Mutating a minibinder against serine O-acetyltransferase

The target was serine O-acetyltransferase from Prevotella.

Target sequence: MLVGGVSRFFYQILGLKYQISIHRQTKIGYGLRIVHNGPIVINVSATIGDNVDIYQYTTIGSMFLKAAQIGNNVYIGPSVCIVEDVKIGDGVTIGAGSVIVKDVEEGCTVAGNPAKVISHKEPGRLVWRRWNREWNKYNKK

Starting binder sequence: SEALKGYSKREQAKYYFGLILKVLMAIEIMKDNPDMEEERREQEALLPTLEASFDKVVAEINQ

This is the structural model for those sequences.
């Protein structure tokens, strides 16, 4: 079968026919949420901490090096691309459409292409309503 | 290119790789929407340029 004009990088997203491409050997913490329908691709070498939200059309990719190391209580908006060899700190918020090419300091909000820090306020704010024990400390009385 | 001022060659390669992944995802999303055929073709047309830019930067890393 000949497919003219196909990118040689197409293999990186080939698993999209299943809408969610996550290898069973990927190290993923407690409470991962895949929000909304739509394709998500996560390279097997990524590590993902506890209570991470991943929205549709997001790719955590790798080509030469280990894929991203993602901490706890991280919000990853739709249409985000996180490249290899980056560390995403705890409590980070990644805005829709962002391309992450550098480490992101814990607690930051980043957005853009390439992504830049746009706020240091309210770390983890978009994921705190889940059943993460640390984030449920406001759910009392 | 202007967006990459101050970036190492390795960071520049990562940027182009990220753009390629973003374009491929967009193409895949658009393939199921006939109203977006022209937008899909525009995305497909970006790939050769992005792949060439990626390859050039990668070659510079290996020098």
């Amino acid at each position: 079968m000949l497919v003219g004009g196909v990118s040689r990088f197409f293999y990186q997203i080939l698993g999209l026919k299943y809408q969610i491409s996550i290898h069973r050997q990927t190290k993923i913490g407690y409470g991962l949420r895949i929000v909304h329908n739509g394709p998500i691709v996560i390279n097997v070498s990524a590590t993902i901490g506890d209570n991470v939200d991943i929205y549709q059309y997001t790719t955590i990719g790798s080509m030469f090096l280990k894929a991203a190391q993602i901490g706890n209580n991280v919000y990853i908006g739709p249409s985000v691309c996180i490249v290899e060899d980056v560390k995403i700190g705890d409590g980070v918020t990644i805005g829709a459409g962002s391309v992450i090419v550098k480490d992101v300091e814990e607690g930051c909000t980043v957005a853009g292409n390439p992504a830049k820090v746009i706020s240091h306020k309210e770390p983890g704010r978009l994921v705190w309503r889940r059943w993460n024990r640390e984030w449920n400390k406001y759910n009392k009385k | 290119s202007e967006a990459l001022k101050g970036y190492s060659k390795r960071e520049q390669a990562k940027y182009y790789f990220g753009l390629i992944l973003k374009v491929l995802m967009a193409i895949e999303i658009m393939k199921d929407n006939p109203d977006m055929e022209e937008e899909r073709r525009e995305q497909e047309a970006l790939l050769p340029t992005l792949e060439a830019s990626f390859d050039k930067v990668v070659a510079e890393i290996n020098q």

Nothing here was measured, as every structure and outcome is a computed prediction.

Predicted binding strength for the Asn62Gln mutant seemed about level with that of the parent sequence, which was kept. Binder position 62 lay at the end of the second helix, where neither amide made lasting contact with the target, so lengthening the side chain probably had little to act on.

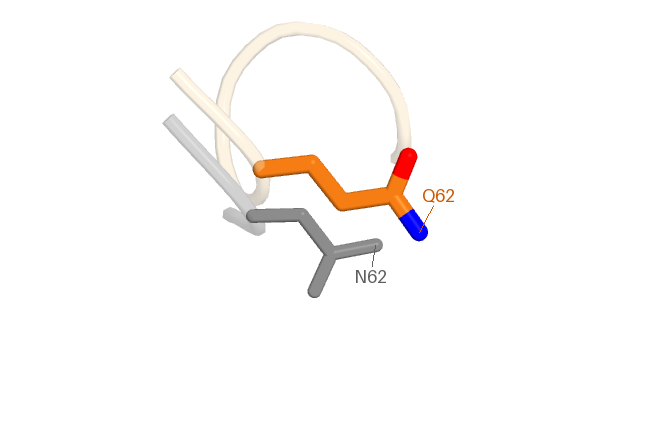
Asn62Gln, with the old side chain in gray and the new in orange; target residues, blue in other close-ups, are too distant to be drawn. Dashes in these pictures mark polar contacts in a single prediction; the text goes by what most predictions agree on, which may be fewer bonds.

The calculation placed Lys22Thr far below the parent sequence. From the binder's first helix, Lys22 had hydrogen-bonded to the backbone of target Ser79 and Gly97 while lying against Cys81. The mutant could not be placed reliably on the target. A likely reason is that threonine is too short to reach backbone groups accessible to lysine's terminal amine.

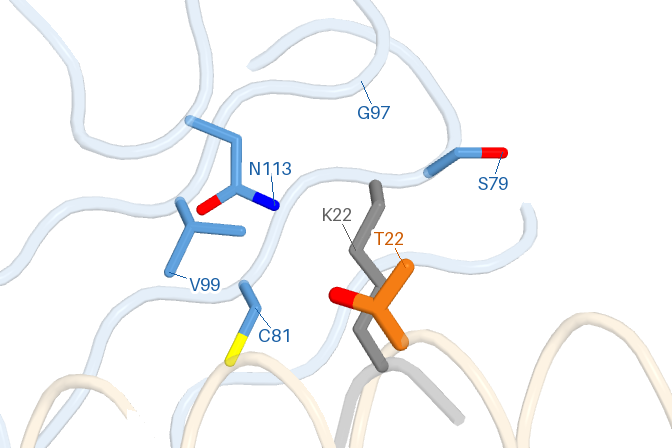
Lys22Thr with target Ser79, Cys81, Gly97, Val99 and Asn113.

With Phe17Gln present, the binder's hold on the target was predicted to loosen greatly. Phe17, in the first helix, had nestled among target Phe9, Gln12, Ser62, Met63 and Val83. No dependable bound arrangement emerged with glutamine, suggesting that a flexible polar amide was a poor substitute for a broad hydrophobic ring.

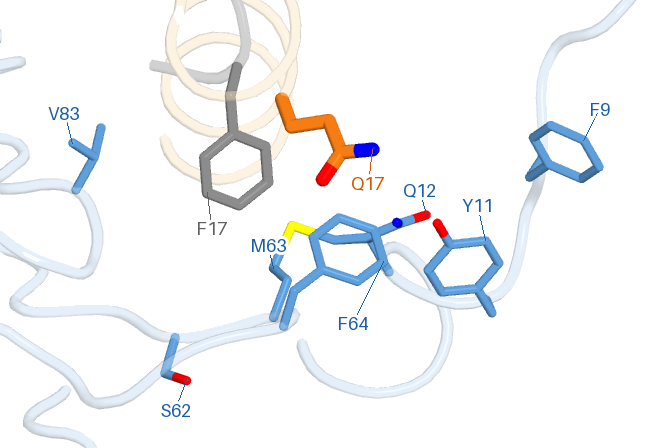
Phe17Gln among target residues including Phe9, Gln12, Ser62, Met63 and Val83.

Computed affinity after Phe17Ala + Leu19Ile stood far below that of the parent sequence, and the binder's position became uncertain. Alanine removed the ring at position 17, while Leu19, on the same helix, had only grazed target Val99 and Asn113. The previous mutant makes the missing ring a plausible cause, but neither of these mutations was tested alone.

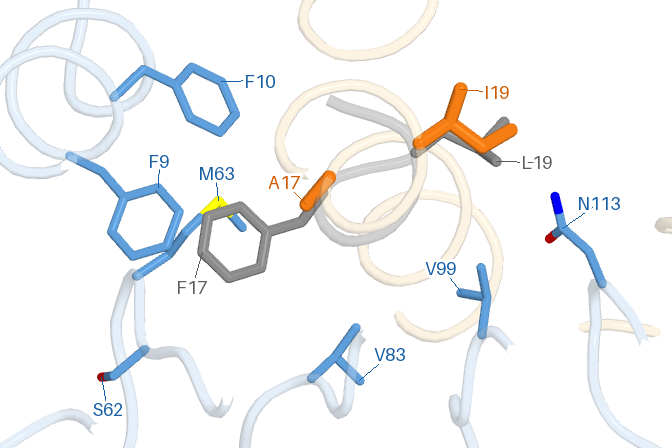
Phe17Ala + Leu19Ile with target residues including Phe9, Met63, Val83, Val99 and Asn113.

Carrying Tyr7Ala, the binder was predicted to bind much worse than the parent sequence. Tyr7, in the loop before the first helix, had rested against target Val101, Lys102 and Pro114. Aromatic rings pair well with proline and other aliphatic surfaces, and a methyl group probably could not cover this patch. The mutant gave no trustworthy model of the complex.

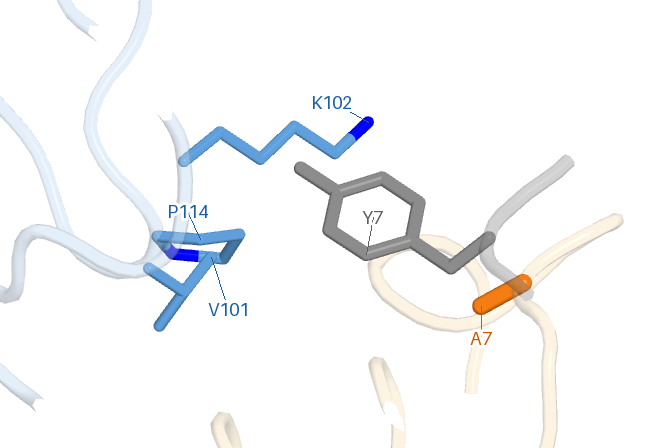
Tyr7Ala with target Val101, Lys102 and Pro114.

For Tyr15Gln, the prediction was reduced binding. Tyr15 had extended from the first helix onto target Val101, Asn113 and Pro114, sharing a patch with binder Tyr7. The mutant's placement was too uncertain to read new contacts from, but glutamine presumably lacked the flat surface that suited this site.

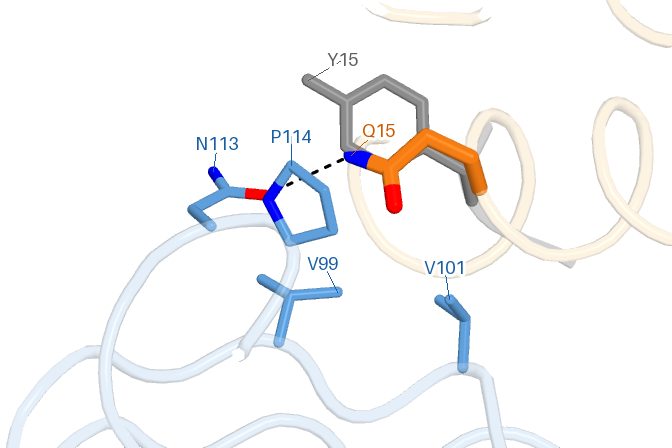
Tyr15Gln with target Val99, Val101, Asn113 and Pro114.

Modelled binding strength for Leu24Ala + Glu51Asn seemed lower than for the parent sequence. In the first helix, Leu24 had touched target Phe9 and Ile13, which alanine no longer reached. In the second, Glu51 had formed a hydrogen bond with target Ser7 and a salt bridge with Arg8, whereas the shorter, neutral asparagine merely brushed target Val3. Binder Phe17, Ile20 and Leu21 also lost contacts. Either mutation, or both, could have been responsible.

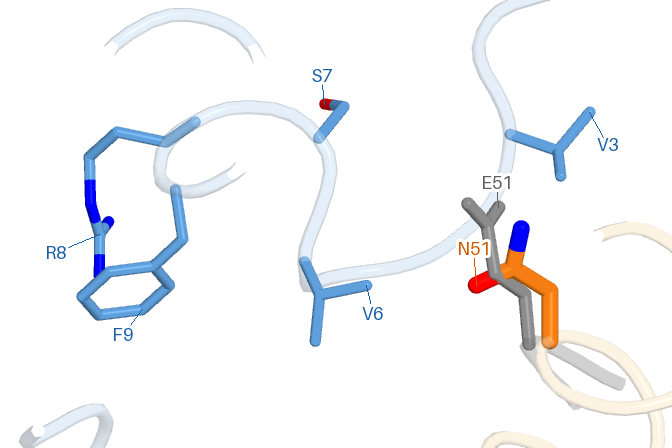
Glu51Asn with target Val3, Val6, Ser7, Arg8 and Phe9.

The calculation placed Leu19Gln above the parent sequence, and this mutant became the new parent. Where leucine had only skimmed target Val99 and Asn113, glutamine formed a hydrogen bond to Asn113. Binder Tyr15 lost its own contact with that asparagine, but giving a polar target residue a polar partner apparently outweighed the loss.

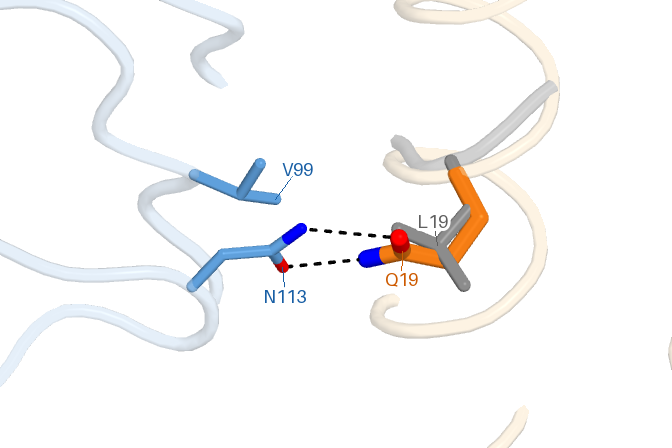
Leu19Gln with target Val99 and Asn113.

With Glu28Asp present, the binder's hold was expected to loosen relative to the new parent sequence. Both acids, late in the first helix, lay against target Leu16, so the local contacts did not explain the result. Farther away, binder Phe17 parted from target Gln12 and binder Phe54 from target Phe9, perhaps reflecting a small change in how the helices sat.

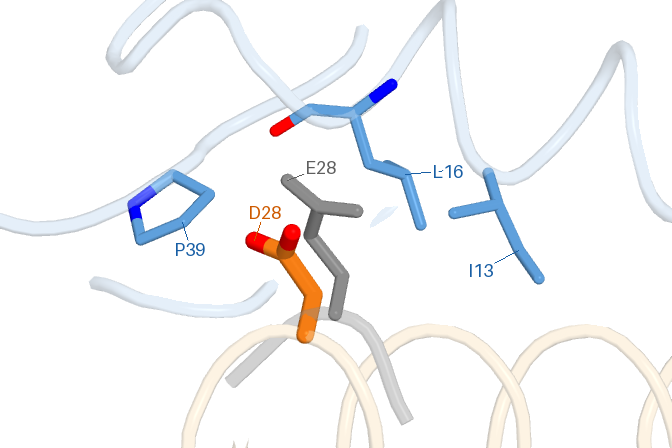
Glu28Asp with target Ile13, Leu16 and Pro39.

Predicted affinity after Phe17Lys stood far below that of the parent sequence, with no well-defined binding mode. Lysine brought a charge to the site where the ring had met target Phe9, Met63 and Val83. Since the glutamine and alanine mutants had also fared badly, the simplest shared explanation is the loss of a large hydrophobic ring.

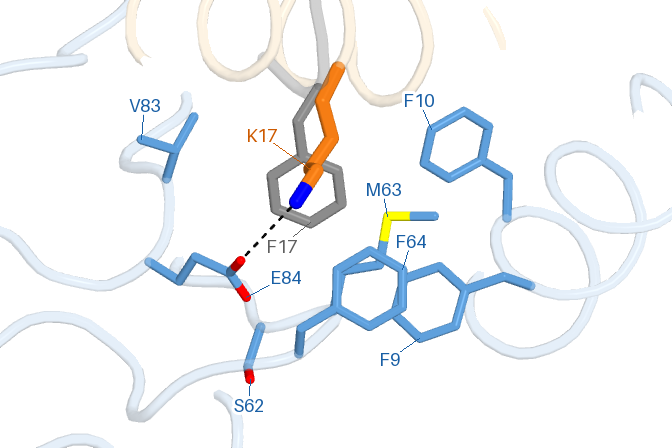
Phe17Lys among target residues including Phe9, Ser62, Met63 and Val83.

Carrying Arg10Tyr + Glu44Met, the binder was predicted to bind much better than the parent sequence, and both mutations were carried forward. Early in the first helix, Arg10 had scarcely reached target Leu65. Tyrosine instead lay against target Met63 and Asp85 and hydrogen-bonded to Glu84 and Asp85, a mixed surface suited to a ring bearing a hydroxyl. Binder Lys14 also gained contact with target Met63, and binder Glu28 with target Ile13. In the second helix, Glu44 had grazed target Leu2, and methionine found no lasting partner. The contacts point to the tyrosine, but no mutant separated the two effects.

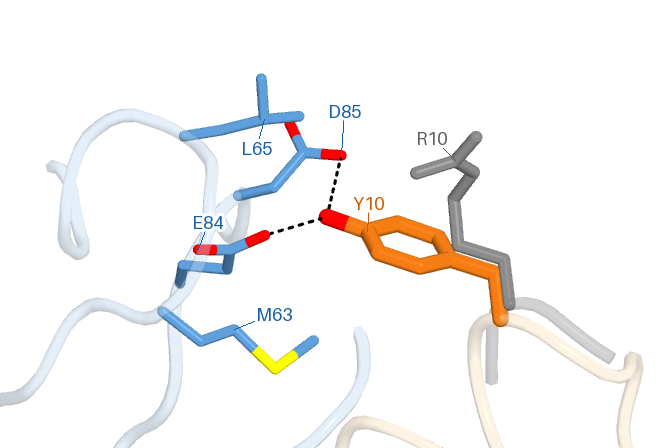
Arg10Tyr with target Met63, Leu65, Glu84 and Asp85.

For Tyr7Ser + Tyr15Leu, the prediction was weaker binding than for the updated parent sequence. Serine gave up the ring's contacts with target Val101, Lys102 and Pro114, while leucine at position 15 kept target Pro114 and exchanged Asn113 for Val101. Binder Lys5 gained a salt bridge to target Asp85, but binder Tyr10 lost its hydrogen bond there. The result agreed with a need for a ring at position 7, although the leucine's share was unknown.

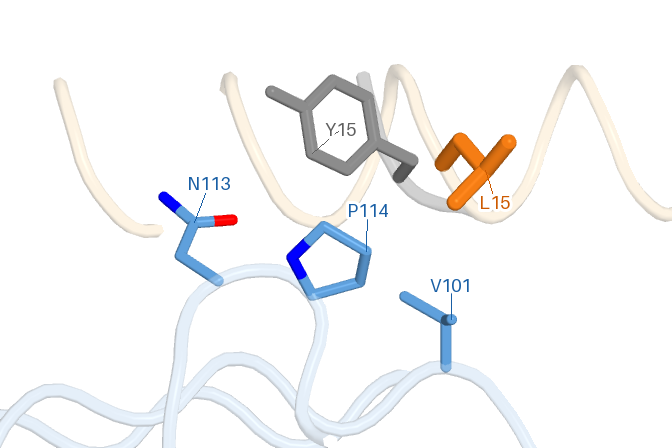
Tyr15Leu with target Val101, Asn113 and Pro114.

Computed binding strength for Glu11Leu + Glu28Tyr seemed far lower than for the parent sequence. Near opposite ends of the first helix, Glu11 had leaned on target Lys102, and Glu28 on target Ile13 and Leu16. Leucine removed a negative charge beside a lysine, and tyrosine may have been too bulky for its site. With two mutations and no reliable structure for the mutant complex, both explanations remained guesses.

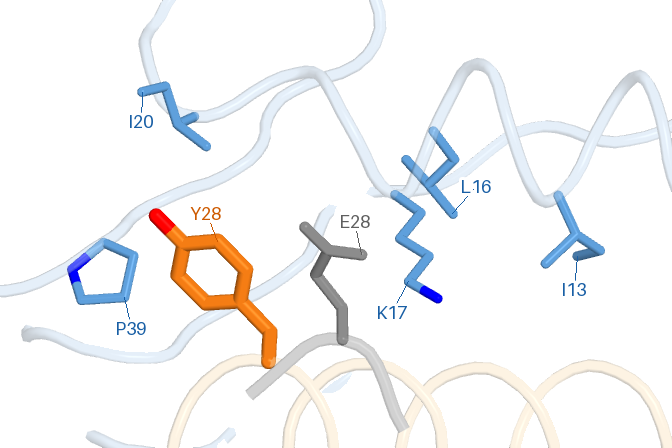
Glu28Tyr with target Ile13, Leu16, Lys17, Ile20 and Pro39.

The calculation placed Met25Phe below the parent sequence. Met25, in the first helix, had fitted against target Leu16, Pro39 and Tyr57, and phenylalanine kept these partners while adding Ile13. Nearby, however, binder Leu21 traded target Thr59 for Cys81, and binder Lys22 lost its contact with that cysteine. The rigid ring may have disturbed neighbours that flexible methionine accommodated, a reminder that an added contact need not improve the whole interface.

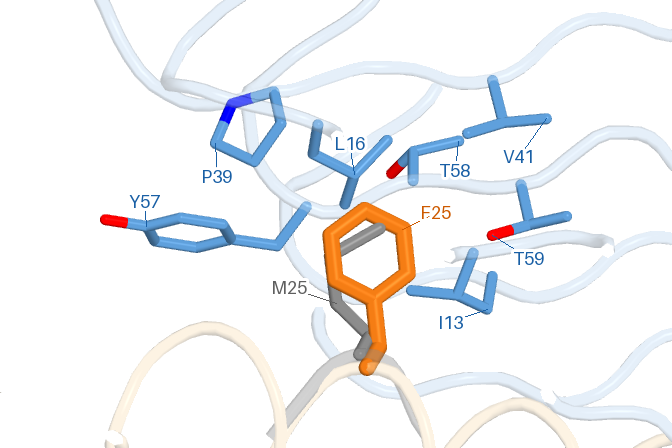
Met25Phe with target residues including Ile13, Leu16, Pro39, Tyr57 and Thr59.

With Tyr7Arg + Gln19Leu present, the binder's hold was predicted to loosen sharply. Arginine lost the tyrosine's packing and put a positive charge close to target Lys102, which is also positive. The return to leucine removed the hydrogen bond to target Asn113, undoing an earlier gain, and binder Lys14, Phe17 and Leu21 shed contacts too. Both mutations probably contributed, in unknown proportions.

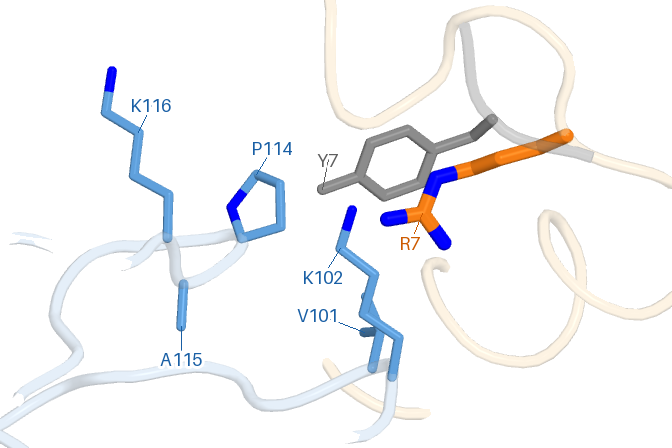
Tyr7Arg with target Val101, Lys102, Pro114, Ala115 and Lys116.

Predicted affinity after Gly18Ala stood above that of the parent sequence, so the mutation was kept. In the middle of the first helix, glycine had made only glancing contact with target Cys81, Val83 and Val99, whereas alanine settled against Val99. Its methyl group probably filled a small gap, and alanine also favors a helix more than glycine does. Binder Tyr10 lost its hydrogen bond to target Asp85 but gained packing against Glu84, and binder Leu21 parted from target Thr59.

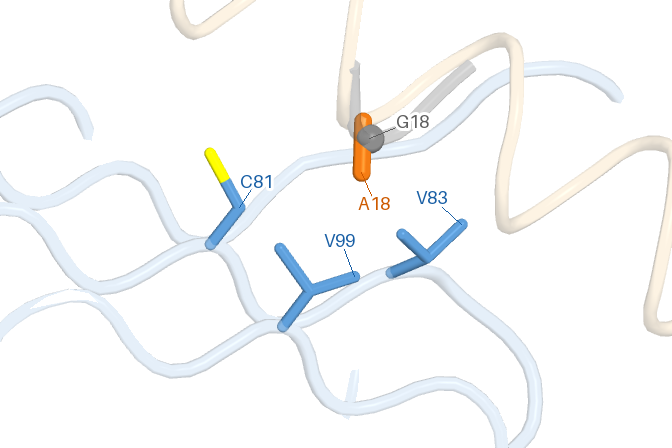
Gly18Ala with target Cys81, Val83 and Val99.

Carrying Gln19Asn, the binder was expected to bind much like the parent sequence, which retained its glutamine. The shorter amide still hydrogen-bonded to target Asn113, with a few packing changes elsewhere. Taken with the leucine results, this suggested that the hydrogen bond mattered more than the exact length of the side chain.

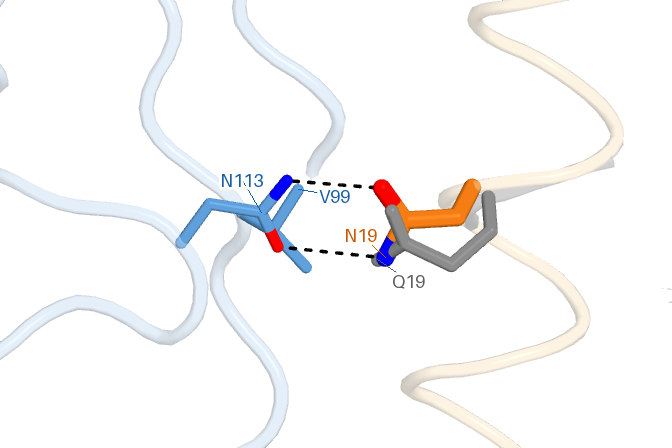
Gln19Asn with target Val99 and Asn113.

For Ala13Phe, the prediction was greatly reduced binding. Ala13, in the first helix, had only just reached target Met63. Phenylalanine pressed against target Met63 and Phe64, but the binder shifted. Although Lys14 and Phe17 of the binder found new interactions, its Tyr10 and Lys14 lost target Met63 and its Glu11 lost target Lys102. The ring apparently needed more room than the original arrangement offered, and alanine was retained.

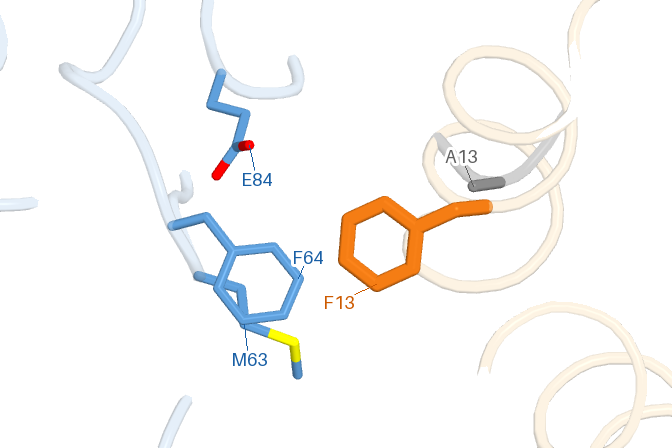
Ala13Phe with target Met63, Phe64 and Glu84.

The best design overall carried Arg10Tyr + Gly18Ala + Leu19Gln + Glu44Met. It was predicted to bind far better than the starting binder, and its interface was modelled with confidence.

Final binder sequence: SEALKGYSKYEQAKYYFAQILKVLMAIEIMKDNPDMEEERREQMALLPTLEASFDKVVAEINQ

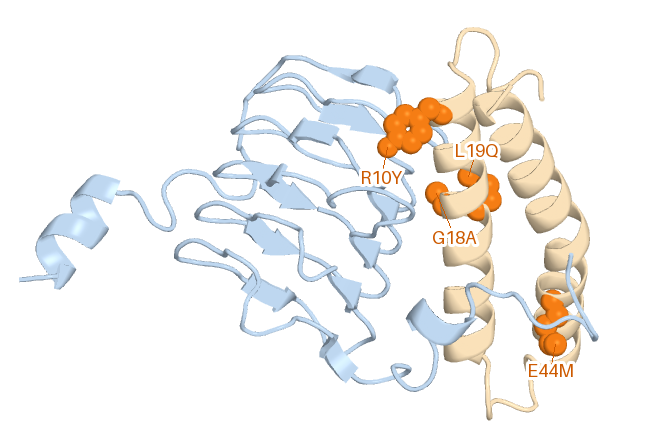
The whole final complex, with the target in pale blue, the binder in pale orange and the side chains that differ from the start as orange spheres.

Against this target, the predictions favored an interface carried mainly by the binder's first helix and the loop before it. They preferred phenylalanine at binder position 17 against target Phe9, Met63 and Val83, tyrosines at 7 and 15 around target Pro114, and a lysine at 22 reaching the backbone of target Ser79 and Gly97. Around these, they favored a small alanine at 18 against target Val99, an amide at 19 for target Asn113, flexible methionine at 25 and glutamate over aspartate at 28.

Other preferences rested on paired mutations and were less certain. These were tyrosine at binder position 10 beside target Met63, Glu84 and Asp85, glutamate at 11 beside target Lys102, leucine at 24 against target Phe9 and Ile13, and glutamate at 51 for target Ser7 and Arg8. Binder Met44 was carried along without any evident role at the interface.

The predictions argued against replacing the binder's rings at 7, 15 and 17 with small or polar side chains, shortening its Lys22, placing positive charge beside target Lys102, or adding bulky rings at binder positions 13 and 25. They favored keeping the established contacts and giving lightly engaged positions a side chain matched in size and polarity to the surface opposite.